# Fitting an antibody Fv to a charged patch on an acetyltransferase

This site on an acetyltransferase mixes acidic and basic side chains with tyrosines and exposed loop backbone. Water already solvates the polar groups well, so a binder has to replace the hydrogen bonds it displaces and still find room for close contact.

The target sequence, which may be a single domain, is: MSKYNDLIDDATKLNEKELMEYYGYSGIFGRFQIRMKYINSWTLHRLAFSSPHSGFAIKMQRARGVEIGKNCHFNPYAFIDLIYPKLVHIEDNVTLGSFSMIFAHSNPTANLFLKNGEYPRKVGDVTIKSGAVINPGCIITSGVTIGKNSIVSPGSVVTQDVPDHCVVVGNPARVVKKIE

The starting antibody Fv is: VH: EVQLQESGPSLVKPSQTLSLTCSVTGDSSTYFHRSWIRKFPGNKLEYMGYIGGDGDTVYHPSLKSRISITRDTSKNQYYLQLNSVTTEDTATYYCARPRLRYWGQGTSVTVSS VL: DIVLTQSPATLSVTPGDSVSLSCRASQSIGQGLHWYQQKSHESPRLLIKYVFTLESGIPSRFSGSGSGTDFTLSINSVETEDFGMYFCQQDMKIPKTFGGGTKLEIK

Backbone model:
């Protein structure tokens, strides 16, 4: 008898149940729908991620459900949450640097012990307000808001809201300057 | 300064279709989702549904057979249609957008003979 | 459907008092619980997102706590502008639902 095999199976089933409940799907047909939704999101994201053309990348991200305002510029190789694209809200005039990552969730996917304990799936939308600049190599974590006209310095890891008109730096990112 | 403004008739007869418009100013006029919420007499709130940035719609199951949410992105307008209304559809109707951070002023609709 | 049960239905307090408003979910919703305030003749206003996080512009006397099924909105030293309706709302499971509300009134 293997207690670890039972735990592993439960984590897989729990992950699927969570997604089914989020999207309002049920049954065998619902399982098919969730898989097709993921494949569509992943495919469109691949096209956006590898595109050297900002307009095309934005079109592909919008097609998978990411909310993106006018006059934005997406540099190549930006990553946006594969499972919850509709929870990412990018307002007007936002610049998104290469190799930046935006996540609207966290989940210890392979570990039922953690999922049943202190680290369940956590879902939270991300809003990048008008005029914000996300420099290359940044990681934006679930549930944060990046304020208007704020600058996230290269390589920063943002785990808290960033106020309007600020420059943040580091891991975890902290305000180092106000912008007039 | 995102502003949302609901408009439409304040009185609708039973069995008719309620049609409301949400006009949006001060934002991109682009691919953001819009939600419709109503507040019944007695301060009960109901999330009716939304239309996403990709045009996908999600409706409350109890309304699914008679609700339609549509949009005209060139006019930056969002529409609610509710068919076959009854007096129980009397409420204040709001449009709102992500995390329900931006709400319109609301429009009061009475359904009566 | 996830039912959100708010208690008490009405809470009468004097300005300066500290209060707690309860919201209980019929199923676990993790941290997908948000709090709204609605004053008379106004539209609802988001106070707290994801249980703990104050929306920009919301006074620090507001705080949230809880997880899973039991959630609390706390107001430290109630001010006169705080009177009105308070709603919890979940968006983790379809359909999105609101609680029945708690009326905070002067007395």
């Amino acid at each position: 008898m293997s207690k670890y095999n039972d735990l592993i199976d439960d984590a897989t089933k729990l992950n699927e149940k969570e997604l089914m409940e989020y999207y309002g799907y049920s049954g065998i047909f619902g399982r098919f729908q969730i898989r097709m939704k993921y494949i569509n999101s992943w495919t469109l994201h691949r096209l956006a991620f590898s595109s050297p053309h900002s307009g095309f990348a934005i079109k592909m991200q919008r097609a998978r459900g990411v909310e993106i305002g006018k006059n934005c510029h997406f540099n190549p190789y930006a990553f946006i949450d594969l499972i919850y694209p509709k929870l990412v809200h990018i307002e007007d005039n936002v610049t998104l640097g290469s190799f930046s990552m935006i996540f609207a969730h966290s989940n210890p996917t392979a570990n039922l012990f953690l999922k049943n304990g202190e680290y369940p799936r956590k879902v939270g939308d991300v809003t990048i307000k008008s005029g914000a600049v996300i420099n290359p190599g940044c990681i934006i974590t679930s549930g944060v808001t990046i304020g208007k006209n704020s600058i996230v310095s290269p390589g920063s890891v943002v785990t808290q809201d960033v106020p309007d008109h600020c420059v943040v730096v580091g891991n975890p990112a902290r305000v180092v300057k106000k912008i007039e | 300064e995102v502003q949302l403004q609901e408009s439409g008739p304040s009185l609708v007869k039973p069995s008719q279709t309620l049609s409301l418009t949400c006009s949006v100013t001060g934002d991109s006029s682009t691919y953001f989702h819009r939600s419709w919420i109503r507040k019944f007499p007695g301060n009960k709130l109901e999330y009716m549904g939304y239309i996403g940035g990709d045009g996908d719609t999600v409706y409350h199951p109890s309304l699914k057979s008679r609700i339609s949410i549509t949009r005209d992105t060139s006019k930056n307008q969002y529409y609610l249609q509710l068919n076959s209304v009854t007096t129980e559809d009397t409420a204040t109707y709001y449009c709102a957008r992500p995390r329900l951070r931006y709400w319109g002023q609301g429009t009061s609709v009475t359904v009566s003979s | 459907d996830i039912v959100l049960t708010q208690s008490p239905a009405t809470l009468s307090v004097t300005p300066g008092d500290s209060v707690s408003l309860s919201c209980r979910a019929s199923q676990s919703i993790g941290q997908g619980l948000h709090w709204y305030q609605q004053k008379s003749h106004e539209s609802p206003r988001l106070l707290i997102k994801y249980v703990f996080t104050l929306e920009s512009g919301i006074p620090s006397r507001f705080s949230g706590s809880g997880s899973g099924t039991d959630f609390t909105l706390s107001i430290n030293s109630v001010e006169t502008e705080d009177f009105g309706m308070y709603f919890c709302q979940q968006d983790m499971k379809i359909p999105k639902t609101f609680g029945g509300g708690t009326k905070l009134e002067i007395k």

All structures and changes in binding described here are predictions, and none has been measured. Binder residues carry HC (heavy chain) or LC (light chain), while unprefixed residues are the target's. Numbering is sequential along each chain. Each variant is built on and compared with the reference, the best design up to that point.

## 1. LC Gly32Asn and LC Lys93Arg

There is reason to expect that this pair strengthens binding, and it becomes the reference. In CDR-L1, LC Gly32 has no steady contact, whereas asparagine hydrogen-bonds to the Val123 backbone. In CDR-L3, LC Arg93 keeps the lysine's salt bridge with Glu21. LC Lys49 also gains a bond to the Gly143 backbone, while LC Met92 loses Val123. The asparagine's bond is a plausible source of the gain, though neither substitution is tested alone.

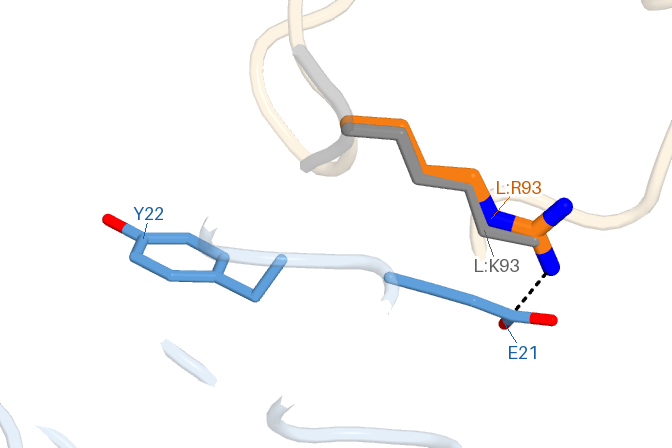
LC Lys93Arg beside target Glu21 and Tyr22, with the old side chain gray, the new one orange and target residues blue. Throughout, dashed lines are the polar contacts of just the one model drawn; a bond that most other predictions lack is treated as absent in the text.

## 2. HC His33Gly and HC Pro98Asn

In this variant the predicted interaction is strengthened, so both substitutions carry forward. Glycine in CDR-H1 gives up the histidine's side-chain contacts with Glu67 but keeps the backbone hydrogen bond. In CDR-H3, asparagine only grazes His89, where proline rested. The gains appear elsewhere: HC Tyr50 now hydrogen-bonds to Glu67, and HC Arg101 to Thr127. Perhaps the substitutions let these neighbors settle into place.

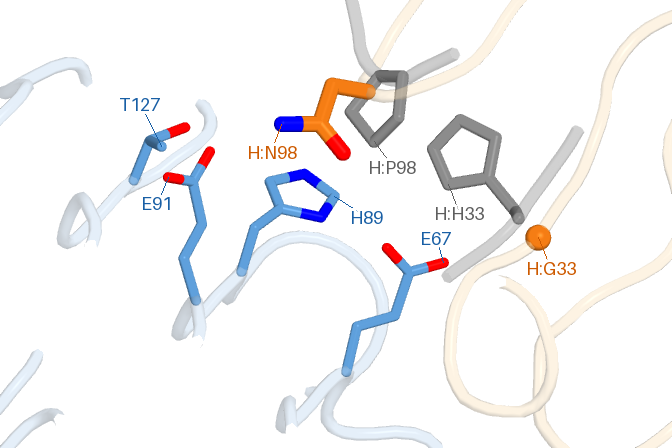
HC His33Gly and HC Pro98Asn with target Glu67, His89, Glu91 and Thr127.

## 3. LC Ile94Glu

This one is a keeper, predicted to bind better, and is the new reference. Isoleucine in CDR-L3 lies against Tyr23. Glutamate keeps that contact, reaches Gly24 and makes a backbone-to-backbone hydrogen bond with Glu21. Since that bond does not use the carboxylate, the benefit may come from how the loop sits. HC Arg99 meanwhile trades its Asp125 salt bridge for contact with Leu87.

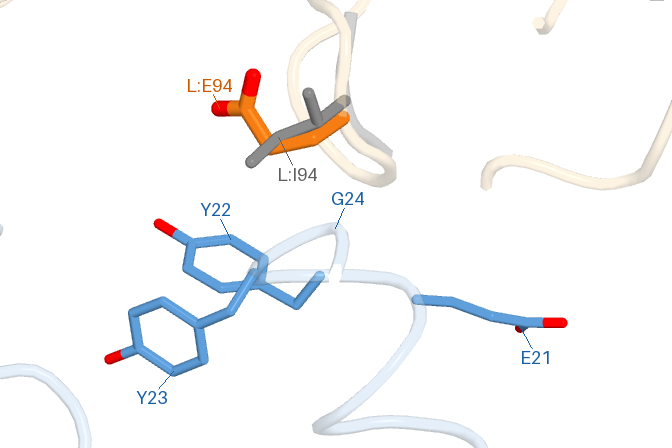
LC Ile94Glu beside target Glu21, Tyr22, Tyr23 and Gly24.

## 4. HC Arg101Leu and LC Met92Phe

Expect weaker binding from this pair, which is set aside. HC Arg101 in CDR-H3 hydrogen-bonds to Thr127 and Thr145, which leucine cannot do. LC Met92 only brushes the target, and phenylalanine finds no steady contact. The nearby LC Glu94 also loses its backbone bond to Glu21, so either chain could be responsible.

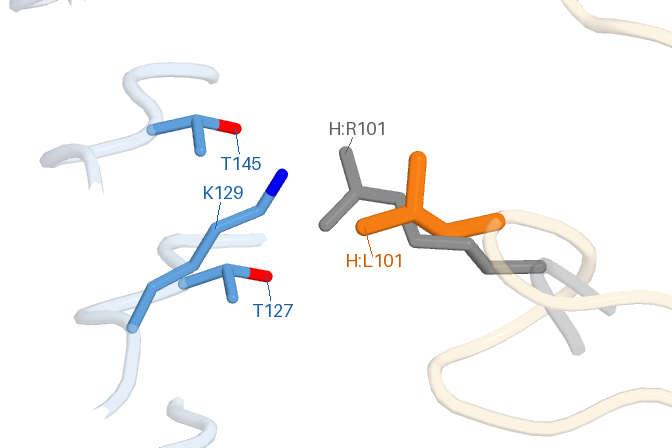
HC Arg101Leu with target Thr127, Lys129 and Thr145.

## 5. HC Gly53Leu and LC Gly30Ile

The modelled interaction is essentially preserved, and the reference stands. Neither glycine has a steady contact. Leucine in CDR-H2 now leans against Arg62, and isoleucine in CDR-L1 against Pro120. Extra hydrophobic contact at these spots apparently buys little.

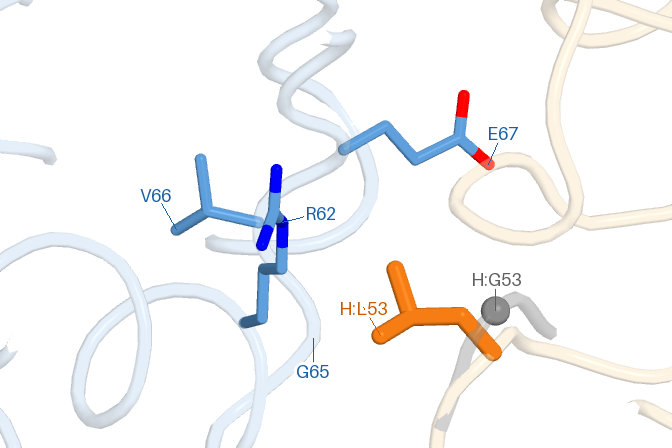
HC Gly53Leu near target Arg62, Gly65, Val66 and Glu67.

## 6. HC Ser28Gln and LC Tyr50Thr

The prediction is no real gain or loss, so neither is kept. HC position 28 in CDR-H1 swaps a glancing contact with Lys70 for one with Asp92. In CDR-L2, LC Tyr50 covers Gly124 and Gly143 and hydrogen-bonds to Asp125, while threonine merely grazes Val123. New interactions may compensate, including HC Arg99 with Asp125 and HC Asn98 with Thr127.

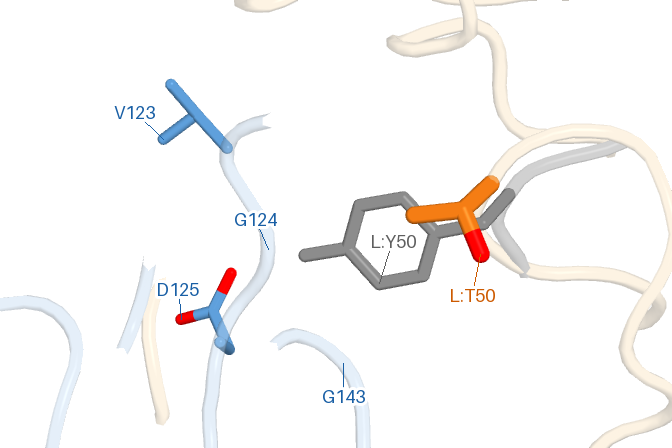
LC Tyr50Thr with target Val123, Gly124, Asp125 and Gly143.

## 7. HC Gly33Arg and LC Arg93Lys

These substitutions are expected to weaken binding and are not retained. LC Lys93 makes the same Glu21 salt bridge as arginine. HC Arg33 keeps glycine's backbone bond, and adds a salt bridge with Glu67 and a bond to the Lys86 backbone. However, HC Tyr50 loses Glu67. That bond is also absent with histidine at HC position 33, suggesting that large side chains compete with the tyrosine, although the LC reversion may contribute to the result.

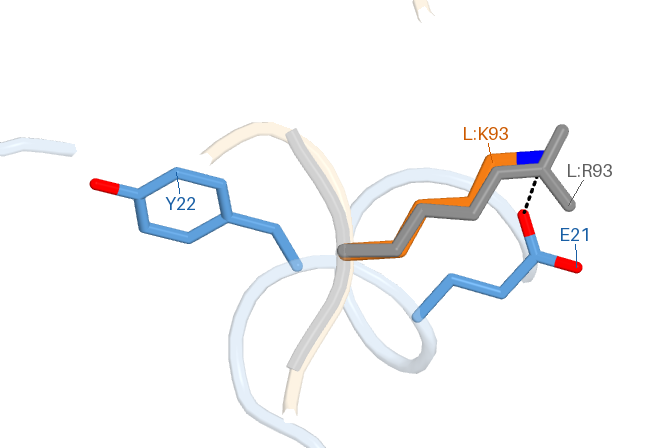
LC Arg93Lys beside target Glu21 and Tyr22.

## 8. LC Gln31His

Predicted binding holds about level, leaving the reference unchanged. This CDR-L1 glutamine only skims Lys122, and histidine has no steady partner, so the position probably contributes little.

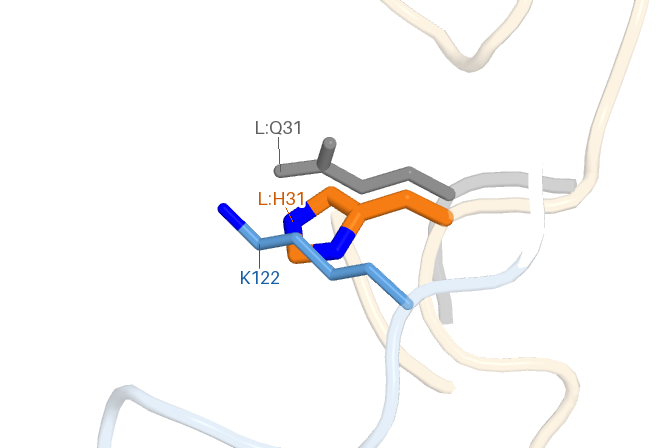
LC Gln31His near target Lys122.

## 9. LC Lys49Phe and LC Glu94Leu

Drop this variant, which is predicted to bind much worse. The framework residue LC Lys49 hydrogen-bonds to Thr145 and forms a salt bridge with Asp161, and phenylalanine can do neither. LC Leu94 retains glutamate's backbone bond and its contacts with Tyr23 and Gly24, and adds Tyr22. The lost lysine is therefore the likelier cause, though it is not isolated.

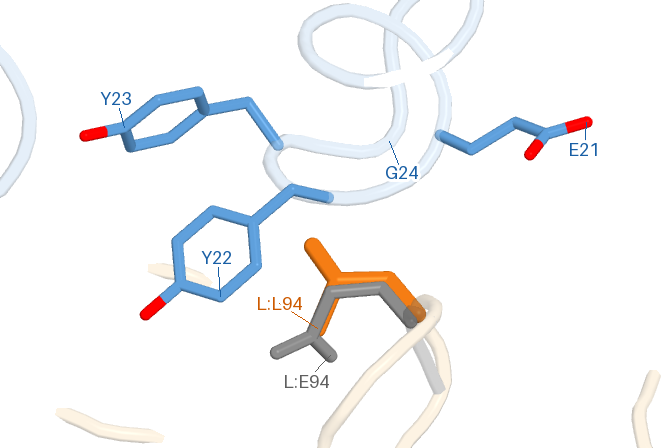
LC Glu94Leu beside target Glu21, Tyr22, Tyr23 and Gly24.

## 10. LC Asn32Lys and LC Lys49Asp

There is reason to expect far weaker binding here, and the pair is discarded. LC Lys32 loses the asparagine's bond to Val123 and just brushes Tyr22. LC Asp49 loses Thr145 and Asp161, plausibly because it is short and shares the latter's negative charge. The Fv shifts on the target, and HC Arg101 loses its threonine partners too.

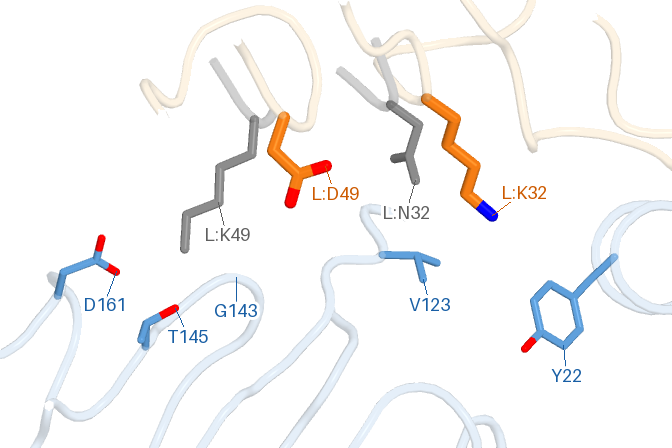
LC Asn32Lys and LC Lys49Asp with target Tyr22, Val123, Gly143, Thr145 and Asp161.

## 11. HC Phe32Val and HC Tyr50Gln

The computed interaction is weakened, so the reference stays. HC Phe32 in CDR-H1 spreads across Glu67, Ile68, Gly69, His89 and Glu91, whereas valine hardly reaches Glu67. In CDR-H2, glutamine fails to reproduce the tyrosine's bond to Glu67. HC Arg97 also loses its Glu91 salt bridge. The aromatics appear to supply coverage and reach, but their shares cannot be separated.

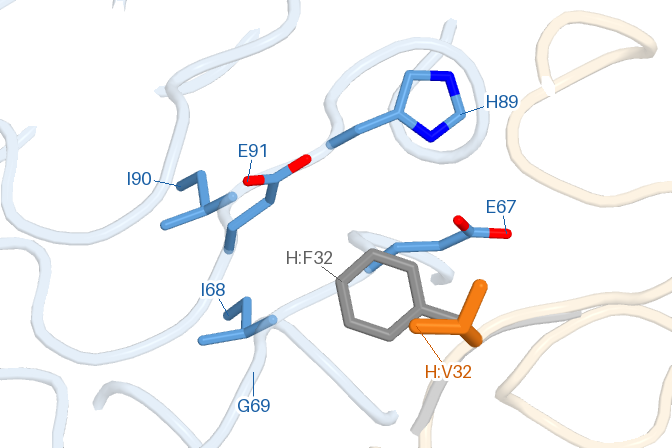
HC Phe32Val with target Glu67, Ile68, Gly69, His89, Ile90 and Glu91.

## 12. LC Asn32Val

This is one to drop, with weaker predicted binding. Valine has no polar side-chain group to replace the asparagine's bond to the Val123 backbone, and makes only faint contact there. As a lone substitution, it gives direct support for asparagine at this position.

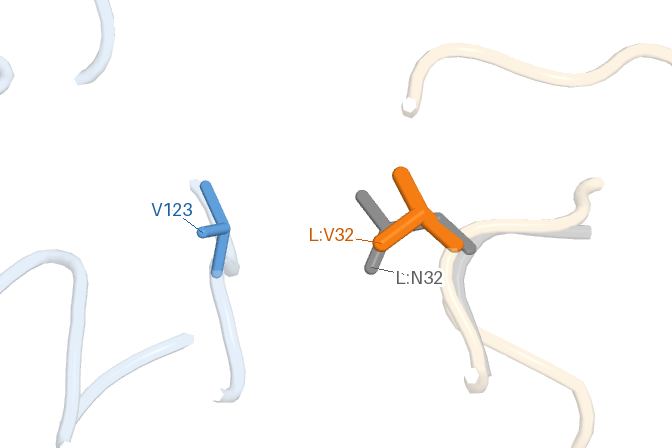
LC Asn32Val beside target Val123.

## 13. HC Ser28Glu

Binding is expected to be neither stronger nor weaker, and the substitution is not kept. Serine sits marginally against Lys70, but glutamate forms no salt bridge with it, or any steady contact. An opposite charge nearby does not guarantee a pairing.

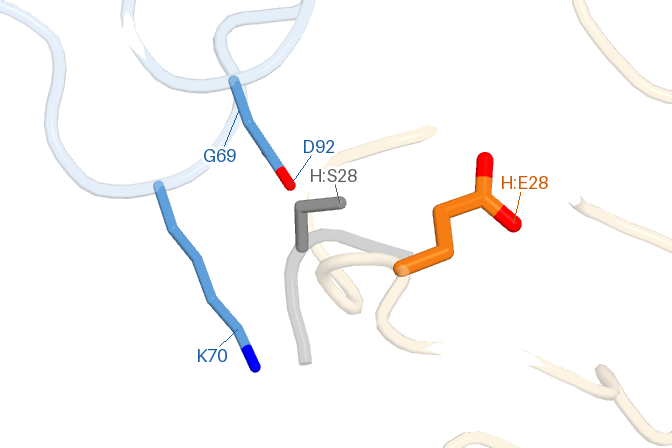
HC Ser28Glu near target Gly69, Lys70 and Asp92.

## 14. HC Asp54Tyr and LC Lys49Arg

The predicted interaction is roughly preserved, so the reference remains. In CDR-H2, tyrosine exchanges the aspartate's Gly65 contact and Lys86 salt bridge for contacts with Arg62 and Ala63. LC Arg49 keeps the lysine's links to Thr145 and Asp161 and adds a bond to the Gly143 backbone. Together with variants 9 and 10, this suggests that a long, positive side chain suits LC position 49.

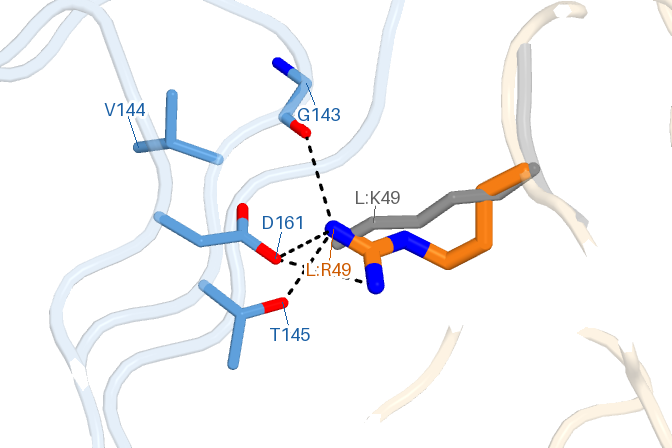
LC Lys49Arg with target Gly143, Val144, Thr145 and Asp161.

## 15. HC Asn98Lys and LC Met92Phe

This pair is rejected, with far poorer predicted binding. HC Lys98 keeps the asparagine's contact with His89 and adds a Glu91 salt bridge, but HC Arg101 loses Thr127. LC Phe92, like methionine, makes only slight contact. As in variant 4, it coincides with loss of the LC Glu94 backbone bond, hinting that the ring disturbs CDR-L3. The contacts do not fully explain so large a drop.

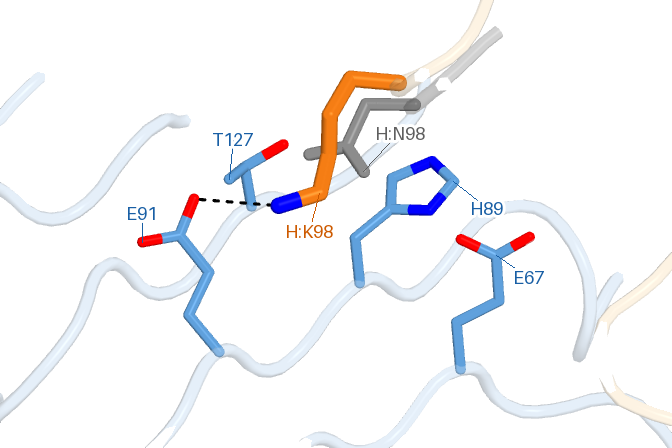
HC Asn98Lys with target Glu67, His89, Glu91 and Thr127.

## 16. LC Tyr50Phe and LC Asp91Glu

Expect much weaker binding, so neither substitution carries forward. LC Phe50 still covers Gly124 and Gly143 but loses the tyrosine's bonds to Asp125. In CDR-L3, LC Asp91 only grazes Tyr22, while the longer glutamate brings its negative charge close to Asp125. Variant 6 loses the same hydrogen bonds with little net effect, so repulsion is the stronger suspect.

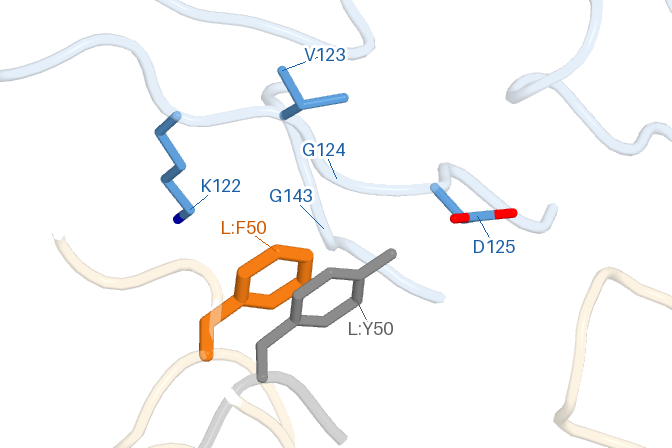
LC Tyr50Phe with target Lys122, Val123, Gly124, Asp125 and Gly143.

## 17. HC Arg97Glu and LC Asn32Glu

The modelled interaction is greatly weakened, and the pair is dropped. Reversing the charge at HC position 97 in CDR-H3 removes the Glu91 salt bridge. LC Glu32 gains a salt bridge with Arg121 and touches Val123, but loses the asparagine's backbone bond. Either loss could matter, and the new ion pair appears unable to compensate.

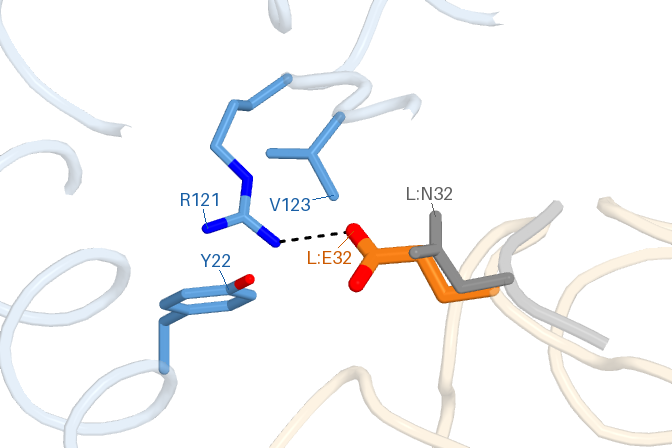
LC Asn32Glu with target Tyr22, Arg121 and Val123.

## What this target wants from a binder

The best design is variant 3, carrying HC His33Gly, HC Pro98Asn, LC Gly32Asn, LC Lys93Arg and LC Ile94Glu. It is predicted to bind far better than the starting Fv, and its interface is modelled with confidence.

Its sequence is: VH: EVQLQESGPSLVKPSQTLSLTCSVTGDSSTYFGRSWIRKFPGNKLEYMGYIGGDGDTVYHPSLKSRISITRDTSKNQYYLQLNSVTTEDTATYYCARNRLRYWGQGTSVTVSS VL: DIVLTQSPATLSVTPGDSVSLSCRASQSIGQNLHWYQQKSHESPRLLIKYVFTLESGIPSRFSGSGSGTDFTLSINSVETEDFGMYFCQQDMREPKTFGGGTKLEIK

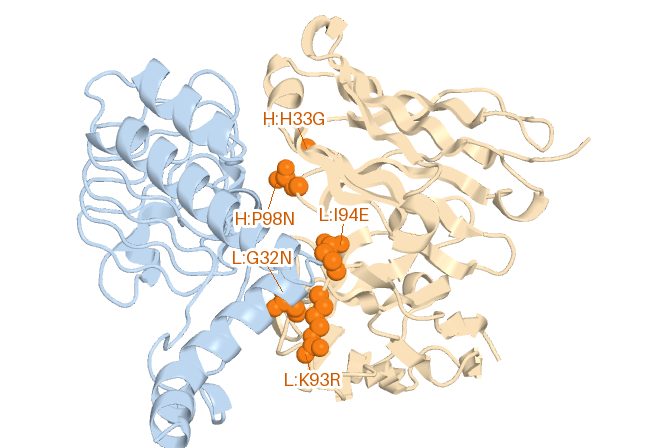
The whole final complex, with the target pale blue, the binder pale orange and side chains that differ from the start as orange spheres.

The predictions favor positive side chains facing the target's acids: HC Arg97 at Glu91, lysine or arginine at LC position 49 for Asp161 and Thr145, and LC Arg93 at Glu21. They also favor HC Arg101 bonding to Thr127 and Thr145, LC Asn32 meeting the Val123 backbone, and glutamate over isoleucine at LC position 94. Around Glu67, the preferred arrangement is a broad ring at HC Phe32, a hydrogen bond from HC Tyr50 and glycine at HC position 33 to leave room, with asparagine at HC position 98 beside His89.

HC positions 28, 53 and 54 and LC positions 30 and 31 look tolerant, and even LC Tyr50 may be replaceable. The predictions argue against uncharged or acidic residues at LC position 49, an acid at HC position 97, extra negative charge near Asp125 and phenylalanine at LC position 92, though all of this evidence comes from paired substitutions. Avoid counting a new salt bridge as progress until you have checked which existing hydrogen bonds disappear with it.